The target is a DUF2218 domain-containing protein from Rhizobiaceae. Its binding site spans several β-strands and nearby loops, including the C-terminal tail.

Target sequence: MREGATLFLTENGGKYLLQLCKHFAHKIAVEQVDDCAELRFSCGTGYLKSAPDGLHIRVVSADDADLAKTKHVIEGHLLRFAFRENAGPLHWTDF

The starting binder is a 120-residue nanobody: QVQLQESGGGLVQPGGSLRLSCAASGSMNRTVDIGWYRQDPGKGRELVALINRDGHPQYAGSVKGRFTISRDNAKNTVYLEMSSLKPEDTAVYYCNAQLLVSRFDFKSFWGQGTQVTVSS

Computed backbone of the complex, before any changes:
Amino acid sequence: MREGATLFLTENGGKYLLQLCKHFAHKIAVEQVDDCAELRFSCGTGYLKSAPDGLHIRVVSADDADLAKTKHVIEGHLLRFAFRENAGPLHWTDF
Amino acid sequence: QVQLQESGGGLVQPGGSLRLSCAASGSMNRTVDIGWYRQDPGKGRELVALINRDGHPQYAGSVKGRFTISRDNAKNTVYLEMSSLKPEDTAVYYCNAQLLVSRFDFKSFWGQGTQVTVSS
């Protein structure tokens, strides 16, 4: 198993967490409770947590290739939802 | 268990510079970010800068261009170089390390804080 983590700095972490959950709810298994969400893709699982400093994201996949896919799907949608923040790519720490 | 020891705070005139250090010890292999928060009396702590394990920095908008965060992995030390200091930068600065523990849990470790005062 491989995992990565990143923090998207924003005042709108709760908003983006909800948007991600709503977007994926008809496509994959989504569990959302309070400020936390779990998104279960075929390539891996995303764990999201909103906090005052932004949106904390952890991804877990079977291997590096699937980890990259899982990162891409979450990051791509997040940055599209957050287009007004004009944010650059996320920077992941892998474990 | 992570222990954090800040140093380098003090009194400086507006426009001046100061370097904060955060020496980290303990188990660091699950650390996602280390960085700096600051706190005014009566307010919550606000993010100043973070640096991830691979050395990528992130900054609050209010300090971007004036502050630089860096790390020395050989010394397990994170630095905040502060320049062009303003009175509004006056605060207690706290080192913070966030470790990835489980599904959603990031465990935070905090230092004791170091006072930075910018005044003429």

Numbering is sequential along each chain, not by an antibody scheme. All structures and binding outcomes are computational estimates, and none has been measured. Each mutant is compared with the parent sequence, the best design so far, and its mutations are dropped unless it becomes the new parent.

## Mutant 1: F104P

In the binder's CDR3, F104 rests against target C36, A37 and Y47. With F104P in place, the binder is predicted to bind far better, and this becomes the parent sequence.

Proline keeps only the contact with target Y47. Binder R103 gives up its salt bridge to target E38 and lies against target R58 despite their like charges, while the binder's V101 backbone gains a hydrogen bond to that arginine. Proline restricts the backbone, so it may hold CDR3 in a shape that suits these strands.

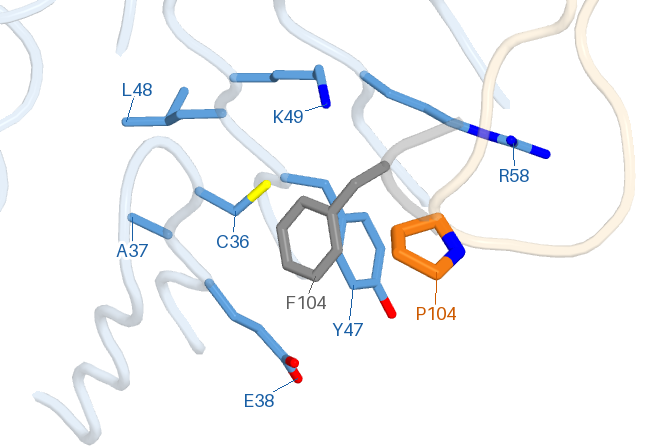
F104P, with the old side chain gray, the new one orange and target residues, including C36, A37, Y47 and R58, blue. The close-ups each come from a single predicted structure, whose polar contacts are dashed; the text counts only contacts that most of the models share.

## Mutant 2: D33W/R103Y

Binder D33 in CDR1 grazes target L7, while binder R103 forms a salt bridge with target E3 and contacts Y47, R58 and V60. The D33W/R103Y mutant is modelled to bind much more loosely.

The tryptophan covers target T6, L7 and H56, but the tyrosine retains only Y47. Binder V101 loses its hydrogen bond, and P104 leaves target Y47. Disruption of CDR3 may outweigh the added CDR1 packing.

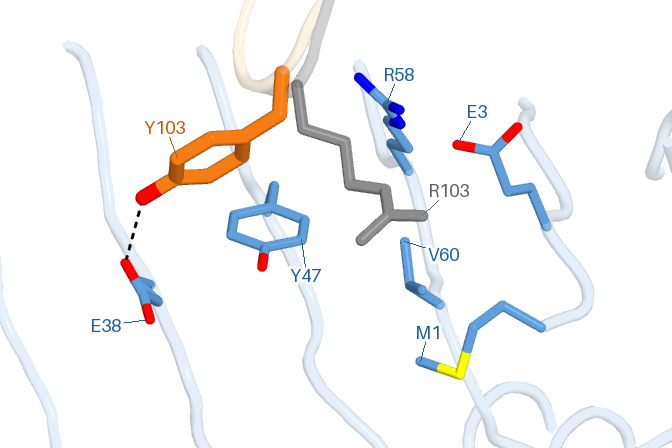
R103Y beside target E3, Y47, R58 and V60.

## Mutant 3: R53H/H56E/Q58I/R103W

In CDR2, binder R53 lies along target T93 to F95, binder H56 hydrogen-bonds to target H91, and binder Q58 bonds to the target's L7 backbone. Binder R103 pairs with target E3. Compared with the parent sequence, R53H/H56E/Q58I/R103W shows a large loss of predicted affinity.

No reliable binding arrangement emerges. Removing several polar interactions together could explain this, but no single mutation can be blamed.

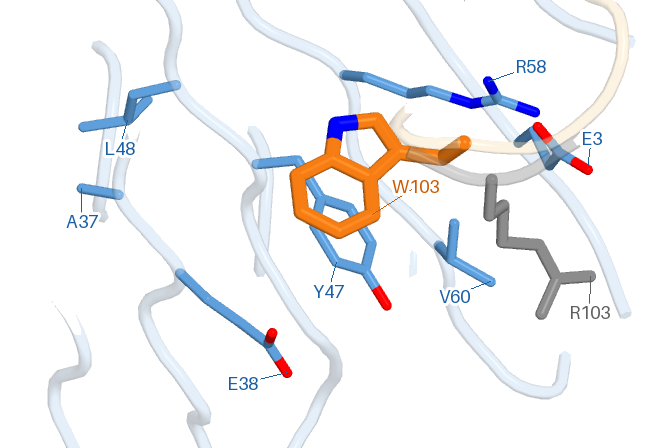
R103W overlaid on the parent's pose, near target E3, Y47 and R58.

## Mutant 4: D54G/V101P

Binder D54 only brushes target W92, and the binder's V101 backbone hydrogen-bonds to target R58. D54G/V101P is expected to be strongly detrimental to binding.

That backbone bond survives, but the glycine has no stable contact and binder R53 loses its bond to the target's D94 backbone. Glycine may loosen CDR2, or proline may strain CDR3.

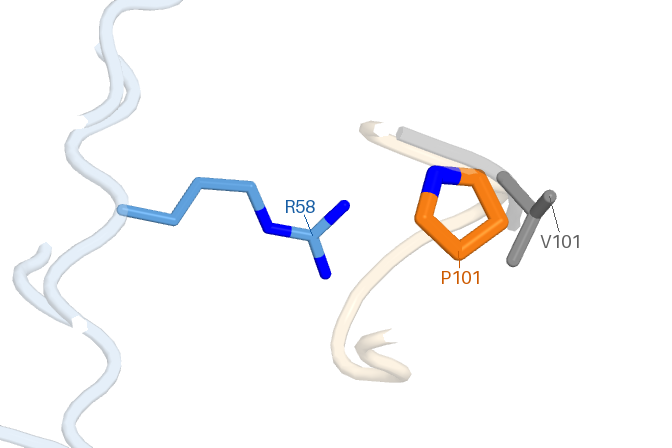
V101P next to target R58.

## Mutant 5: V32Y/S102R

Binder V32 in CDR1 sits against target A5 and F95, while binder S102 skims target R58. Applied to the parent sequence, V32Y/S102R heavily disfavors predicted binding.

The binder cannot be placed with confidence. Tyrosine may crowd the space that valine fills, and the new arginine may repel target R58.

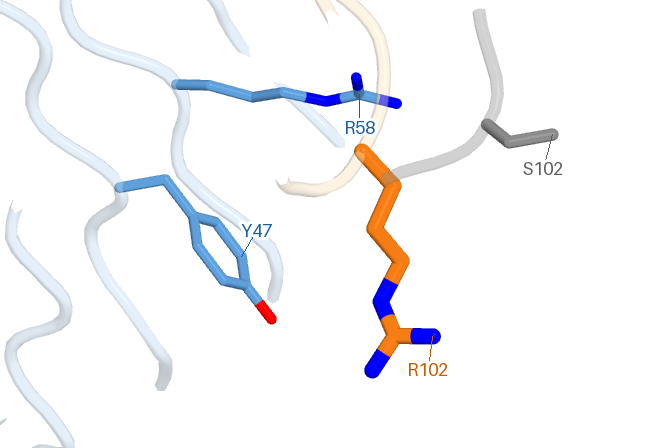
S102R superimposed on the parent's pose, with target Y47 and R58.

## Mutant 6: R30S/D54E/L100F/R103K

Binder R30 and R103 both form salt bridges with target E3. Binder L100 contacts target A5, R58 and F95, and binder D54 grazes target W92. R30S/D54E/L100F/R103K greatly weakens computed affinity.

The complex is too uncertain to assign contacts. Weaker pairing with target E3 and crowding by the phenylalanine are both possible causes.

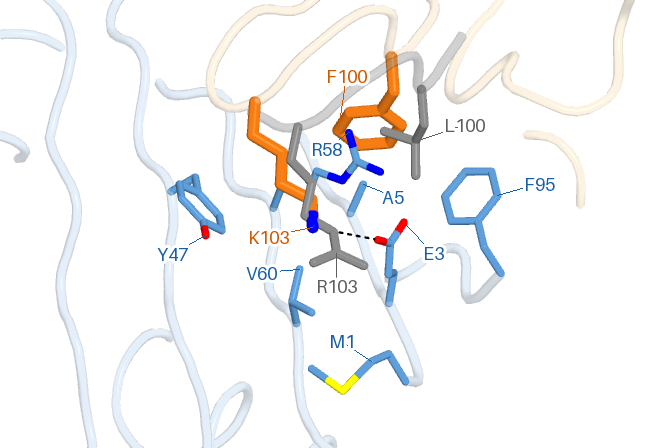
R103K and L100F among target E3, A5, R58 and F95.

## Mutant 7: Y59P/R103H

Binder Y59 makes marginal contact with target L9, whereas binder R103 reaches target E3, Y47, R58 and V60. With Y59P/R103H in place, the binder is predicted to bind far worse.

Histidine keeps target Y47 and R58 but lacks the salt bridge, and binder D105 and F106 lose their hold on target R58. Proline still grazes target L9, though its missing backbone NH could disturb the strand leaving CDR2.

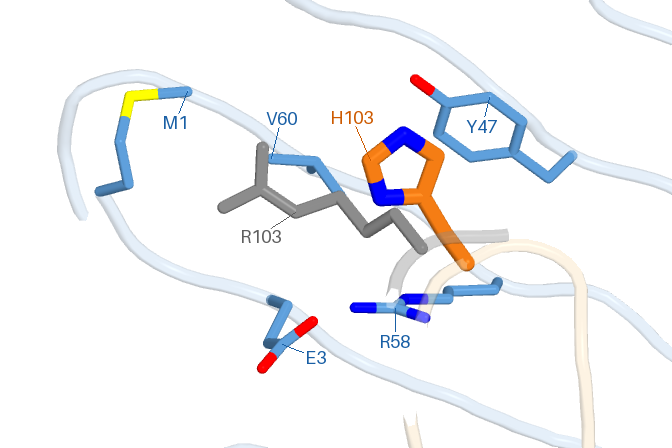
R103H near target E3, Y47, R58 and V60.

## Mutant 8: V32Y

Here V32Y stands alone, replacing the binder valine that meets target A5 and F95. The mutant is modelled to bind much more loosely.

It has no dependable pose. This mutation is enough to cause the loss in this parent, perhaps because the ring lacks room among the surrounding side chains.

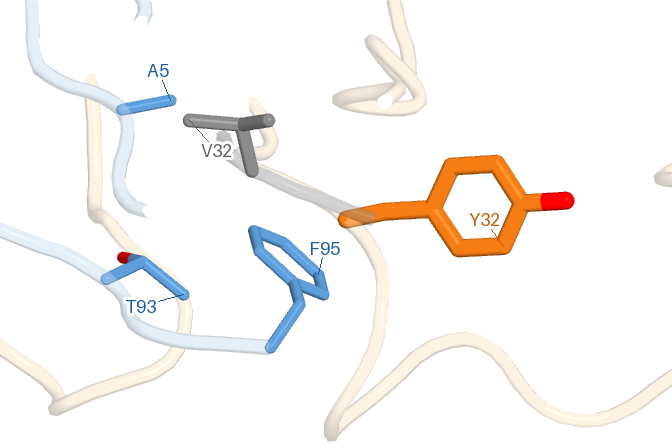
V32Y laid onto the parent's pose, beside target A5, T93 and F95.

## Mutant 9: V101F

Binder V101 engages target R58 through its backbone. Compared with the parent sequence, V101F shows essentially no change in predicted affinity and is not kept.

Phenylalanine preserves the hydrogen bond, and only the contact of binder R30 with target F95 disappears. The side chain at 101 probably contributes little to the interface.

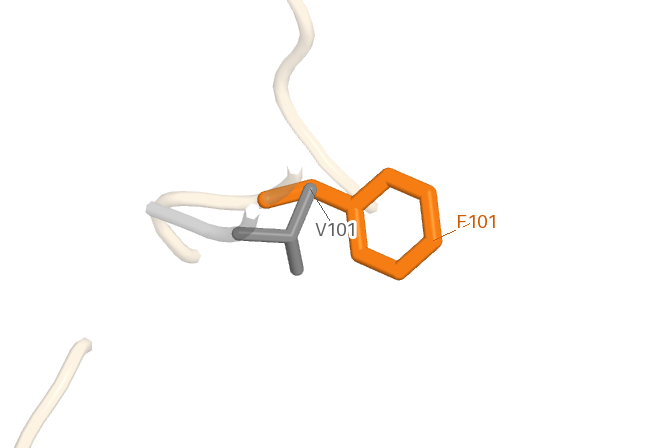
V101F, with no target residue close enough to draw.

## Mutant 10: N52Y/Q58S

Binder N52 lightly touches target H91, W92 and T93. Binder Q58 hydrogen-bonds to the target's L7 backbone and leans on L9. N52Y/Q58S is expected to be highly detrimental to binding.

Tyrosine takes over the bond to target L7 and contacts H91, while serine hardly reaches L9. Glutamine's length may matter, or the tyrosine may fit at a cost that the contacts do not reveal.

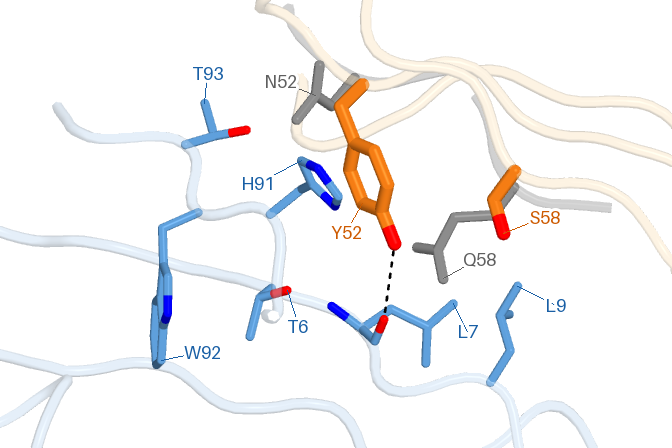
N52Y and Q58S with target L7, L9 and H91.

## Mutant 11: V101L/R103G

The binder's V101 backbone bonds to target R58. Binder R103 pairs with target E3 but also presses against the positive R58. Applied together, V101L/R103G favors predicted binding and gives the new parent sequence.

The backbone bond to target R58 now comes from binder G103, with L101 barely involved. Binder Q98 gains a hydrogen bond to target D53, and binder P104 and F106 reach target C36 and K49, respectively. Glycine plausibly relieves repulsion and lets the loop settle closer, although the leucine's share is unresolved.

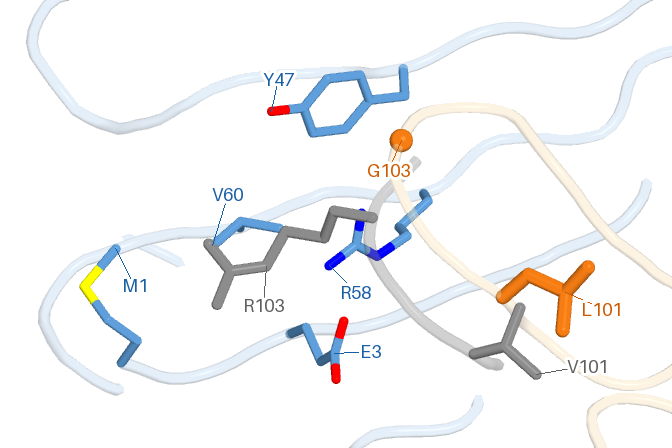
R103G and V101L near target E3, Y47 and R58.

## Mutant 12: V32Y

In the updated parent, binder V32 still rests on target A5 and F95. V32Y sharply weakens computed affinity.

Again the binder has no trustworthy placement. If crowding is the cause, the mutations at 101 and 103 do not relieve it.

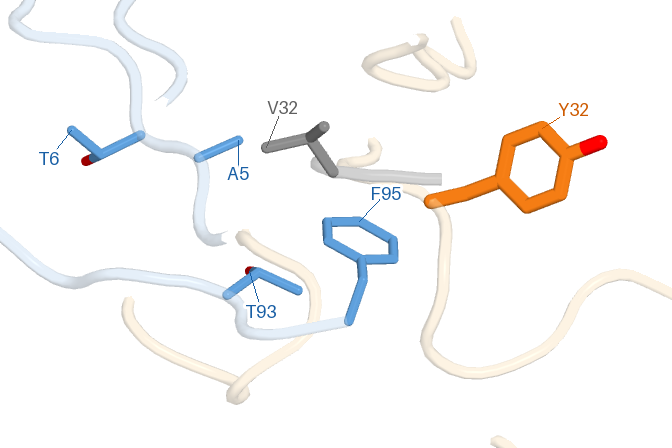
V32Y overlaid on the parent's pose, with target A5, T6, T93 and F95.

## Mutant 13: V32Y/Q98I/L99V/L100A

Binder V32 and L100 share target A5 and F95, with the leucine also touching target R58. Binder Q98 bonds to target D53, and binder L99 has no lasting contact. With V32Y/Q98I/L99V/L100A in place, the binder is predicted to bind better, and all four mutations enter the parent sequence.

The tyrosine spreads over target A5, T6, T93 and F95, hydrogen-bonds to target H56 and makes a backbone bond to T93. Binder A100 retains target F95, I98 meets target H56, and binder D105 gains a salt bridge to target K49. Shrinking L100 probably makes room for the ring, though no mutant separates it from the mutations at 98 and 99.

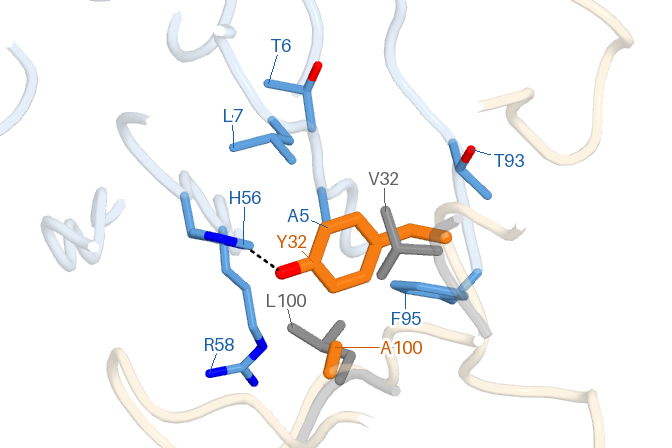
V32Y and L100A among target A5, H56, T93 and F95.

## Mutant 14: N29D/T31V/Y32V/H56N

Binder N29 and T31 skim the target's tail, Y32 links that tail to the strands, and binder H56 contacts target H91. The N29D/T31V/Y32V/H56N mutant is modelled to bind more loosely.

Valine at 32 keeps target A5, F95 and the backbone bond to T93, but loses T6 and the bond to target H56. The salt bridge to target K49 also goes. Contacts at the other mutated positions are unchanged, which points tentatively to the missing tyrosine.

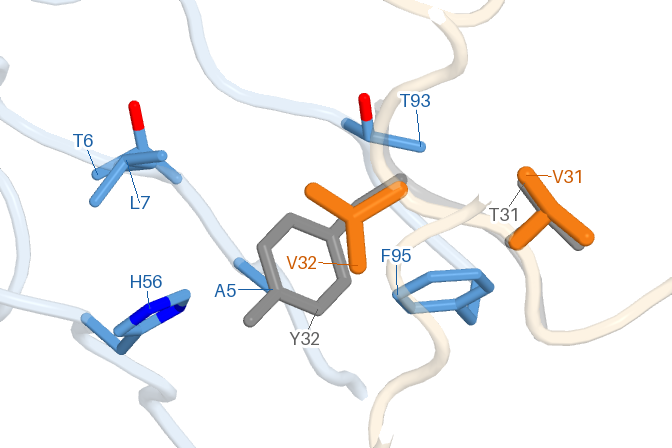
Y32V and T31V beside target A5, T6, H56, T93 and F95.

## Mutant 15: R30Y/D33Q/N52G/H56N

Binder R30 pairs with target E3, binder D33 grazes target L7, and binder N52 and H56 engage target H91. Against the parent sequence, R30Y/D33Q/N52G/H56N shows about the same predicted affinity and is not kept.

The binder shifts. Its Y30 and N56 make no steady contact, and Y32 loses its hydrogen bonds. In exchange, binder Q33 bonds to target T93, and binder Q58 to the target's W92 backbone. These gains, with new framework packing, may offset the losses.

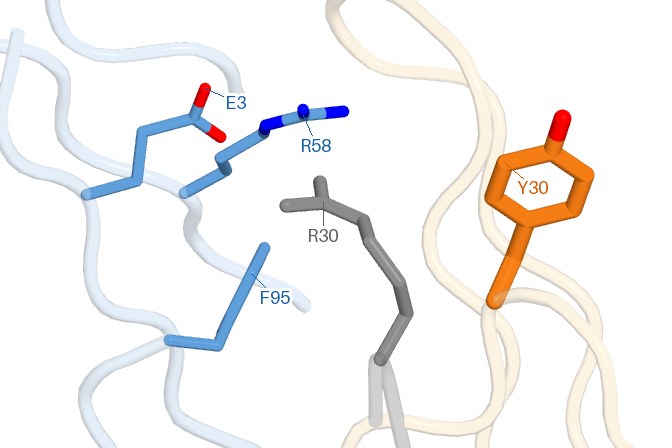
R30Y near target E3, R58 and F95.

## Mutant 16: F106S

Binder F106 in CDR3 covers target K49, A51 and H56. F106S is expected to be severely detrimental to binding.

No convincing complex results. Small, polar serine presumably cannot replace the ring's broad nonpolar surface, suggesting that this position is an anchor.

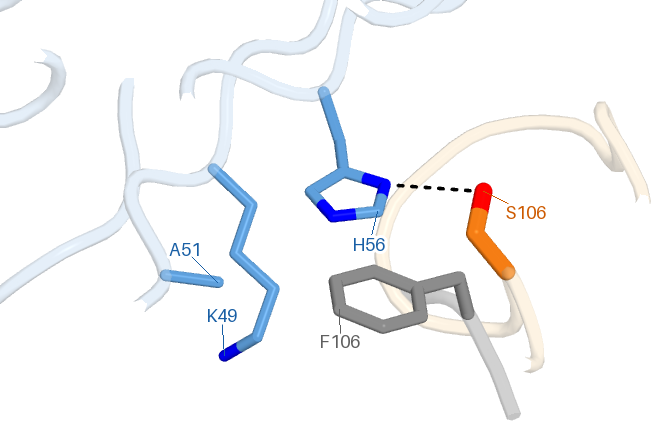
F106S with target K49, A51 and H56.

## Mutant 17: H56N/P104Y

Binder H56 leans on target H91, and binder P104 on target C36 and Y47. Applied to the parent sequence, H56N/P104Y strongly disfavors modelled binding.

The new contacts cannot be reliably determined. Losing proline is the likelier cause, since it also outperforms phenylalanine here and H56N is tolerated in mutant 15, albeit alongside other mutations.

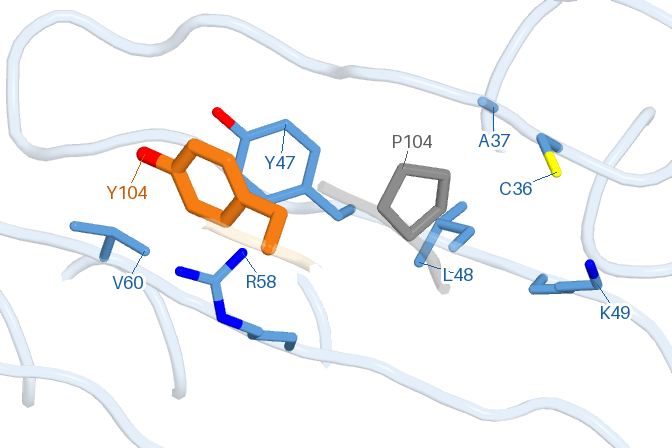
P104Y superimposed on the parent's pose, near target C36, A37 and Y47.

## Mutant 18: N29A/G103Y

Binder N29 brushes target F95, and the binder's G103 backbone bonds to target R58. N29A/G103Y greatly weakens predicted affinity.

The binder's position is uncertain. Since its N29 is peripheral, the more plausible cause is that tyrosine cannot match glycine's close approach or backbone shape.

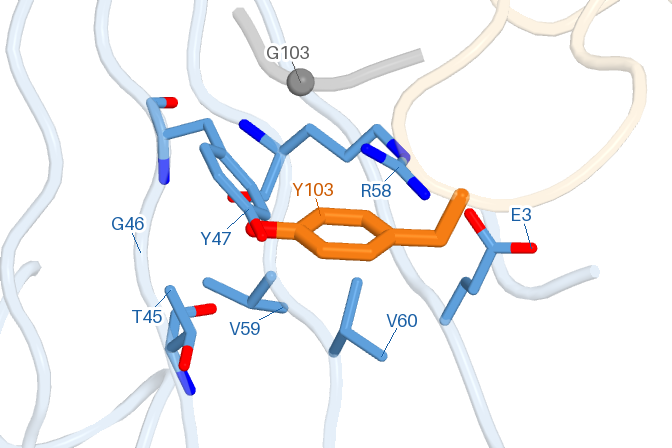
G103Y laid onto the parent's pose, beside target Y47, R58 and V60.

## Mutant 19: Y32I/D33E/R53I/S102P

Binder Y32 bonds to target H56 and T93, and binder R53 lies on target T93 and F95. Binder D33 and S102 graze target L7 and R58, respectively. With Y32I/D33E/R53I/S102P in place, the binder is predicted to bind far worse.

Binder I32 keeps some packing but no hydrogen bonds, I53 scarcely reaches the tail, and E33 and P102 add no contacts. Binder F106 also leaves target K49 and A51. Weaker engagement of both tail and strands probably accounts for the loss.

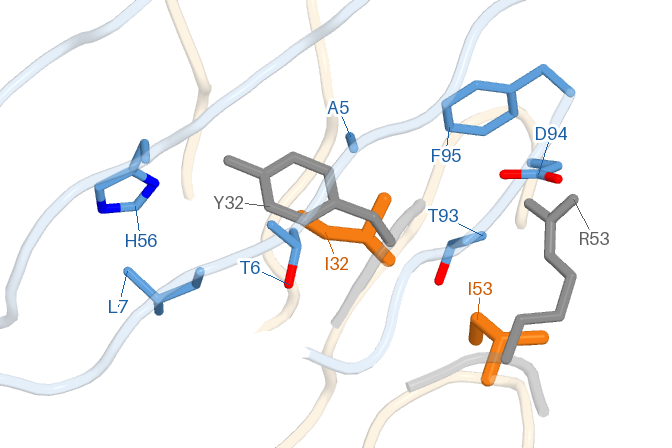
Y32I and R53I among target A5, H56, T93 and F95.

## What the predictions favor

The best design is mutant 13, which carries V32Y/Q98I/L99V/L100A/V101L/R103G/F104P relative to the start and is predicted to bind far better than it.

Final sequence: QVQLQESGGGLVQPGGSLRLSCAASGSMNRTYDIGWYRQDPGKGRELVALINRDGHPQYAGSVKGRFTISRDNAKNTVYLEMSSLKPEDTAVYYCNAIVALSGPDFKSFWGQGTQVTVSS

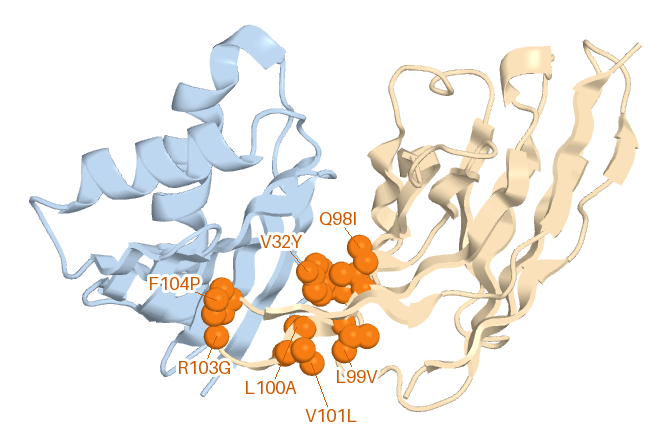
The whole final complex, with the target pale blue, the binder pale orange and side chains that differ from the start as orange spheres.

Along the target's strands, the predictions favor a compact CDR3 with an aromatic anchor. Binder P104 sits on target C36 and Y47, G103 offers its backbone to target R58, and F106 covers target K49, A51 and H56, with acidic D105 pairing with that lysine. Proline at 104 and phenylalanine at 106 have the firmest support, each from a single mutation.

Between strands and tail, the predictions favor tyrosine at binder position 32, but only together with I98, V99 and the small A100. In CDR2, they support keeping the long polar side chains of Q58, at the target's L7 backbone, and R53, on its tail, though neither is tested alone. Binder position 101 appears to accept varied hydrophobic residues.

The predictions argue against aromatic residues at binder positions 103 and 104, serine at 106, and tyrosine at 32 without the accompanying CDR3 mutations. CDR1 and CDR3 share the patch around target A5 and F95, so their side chains are best sized together.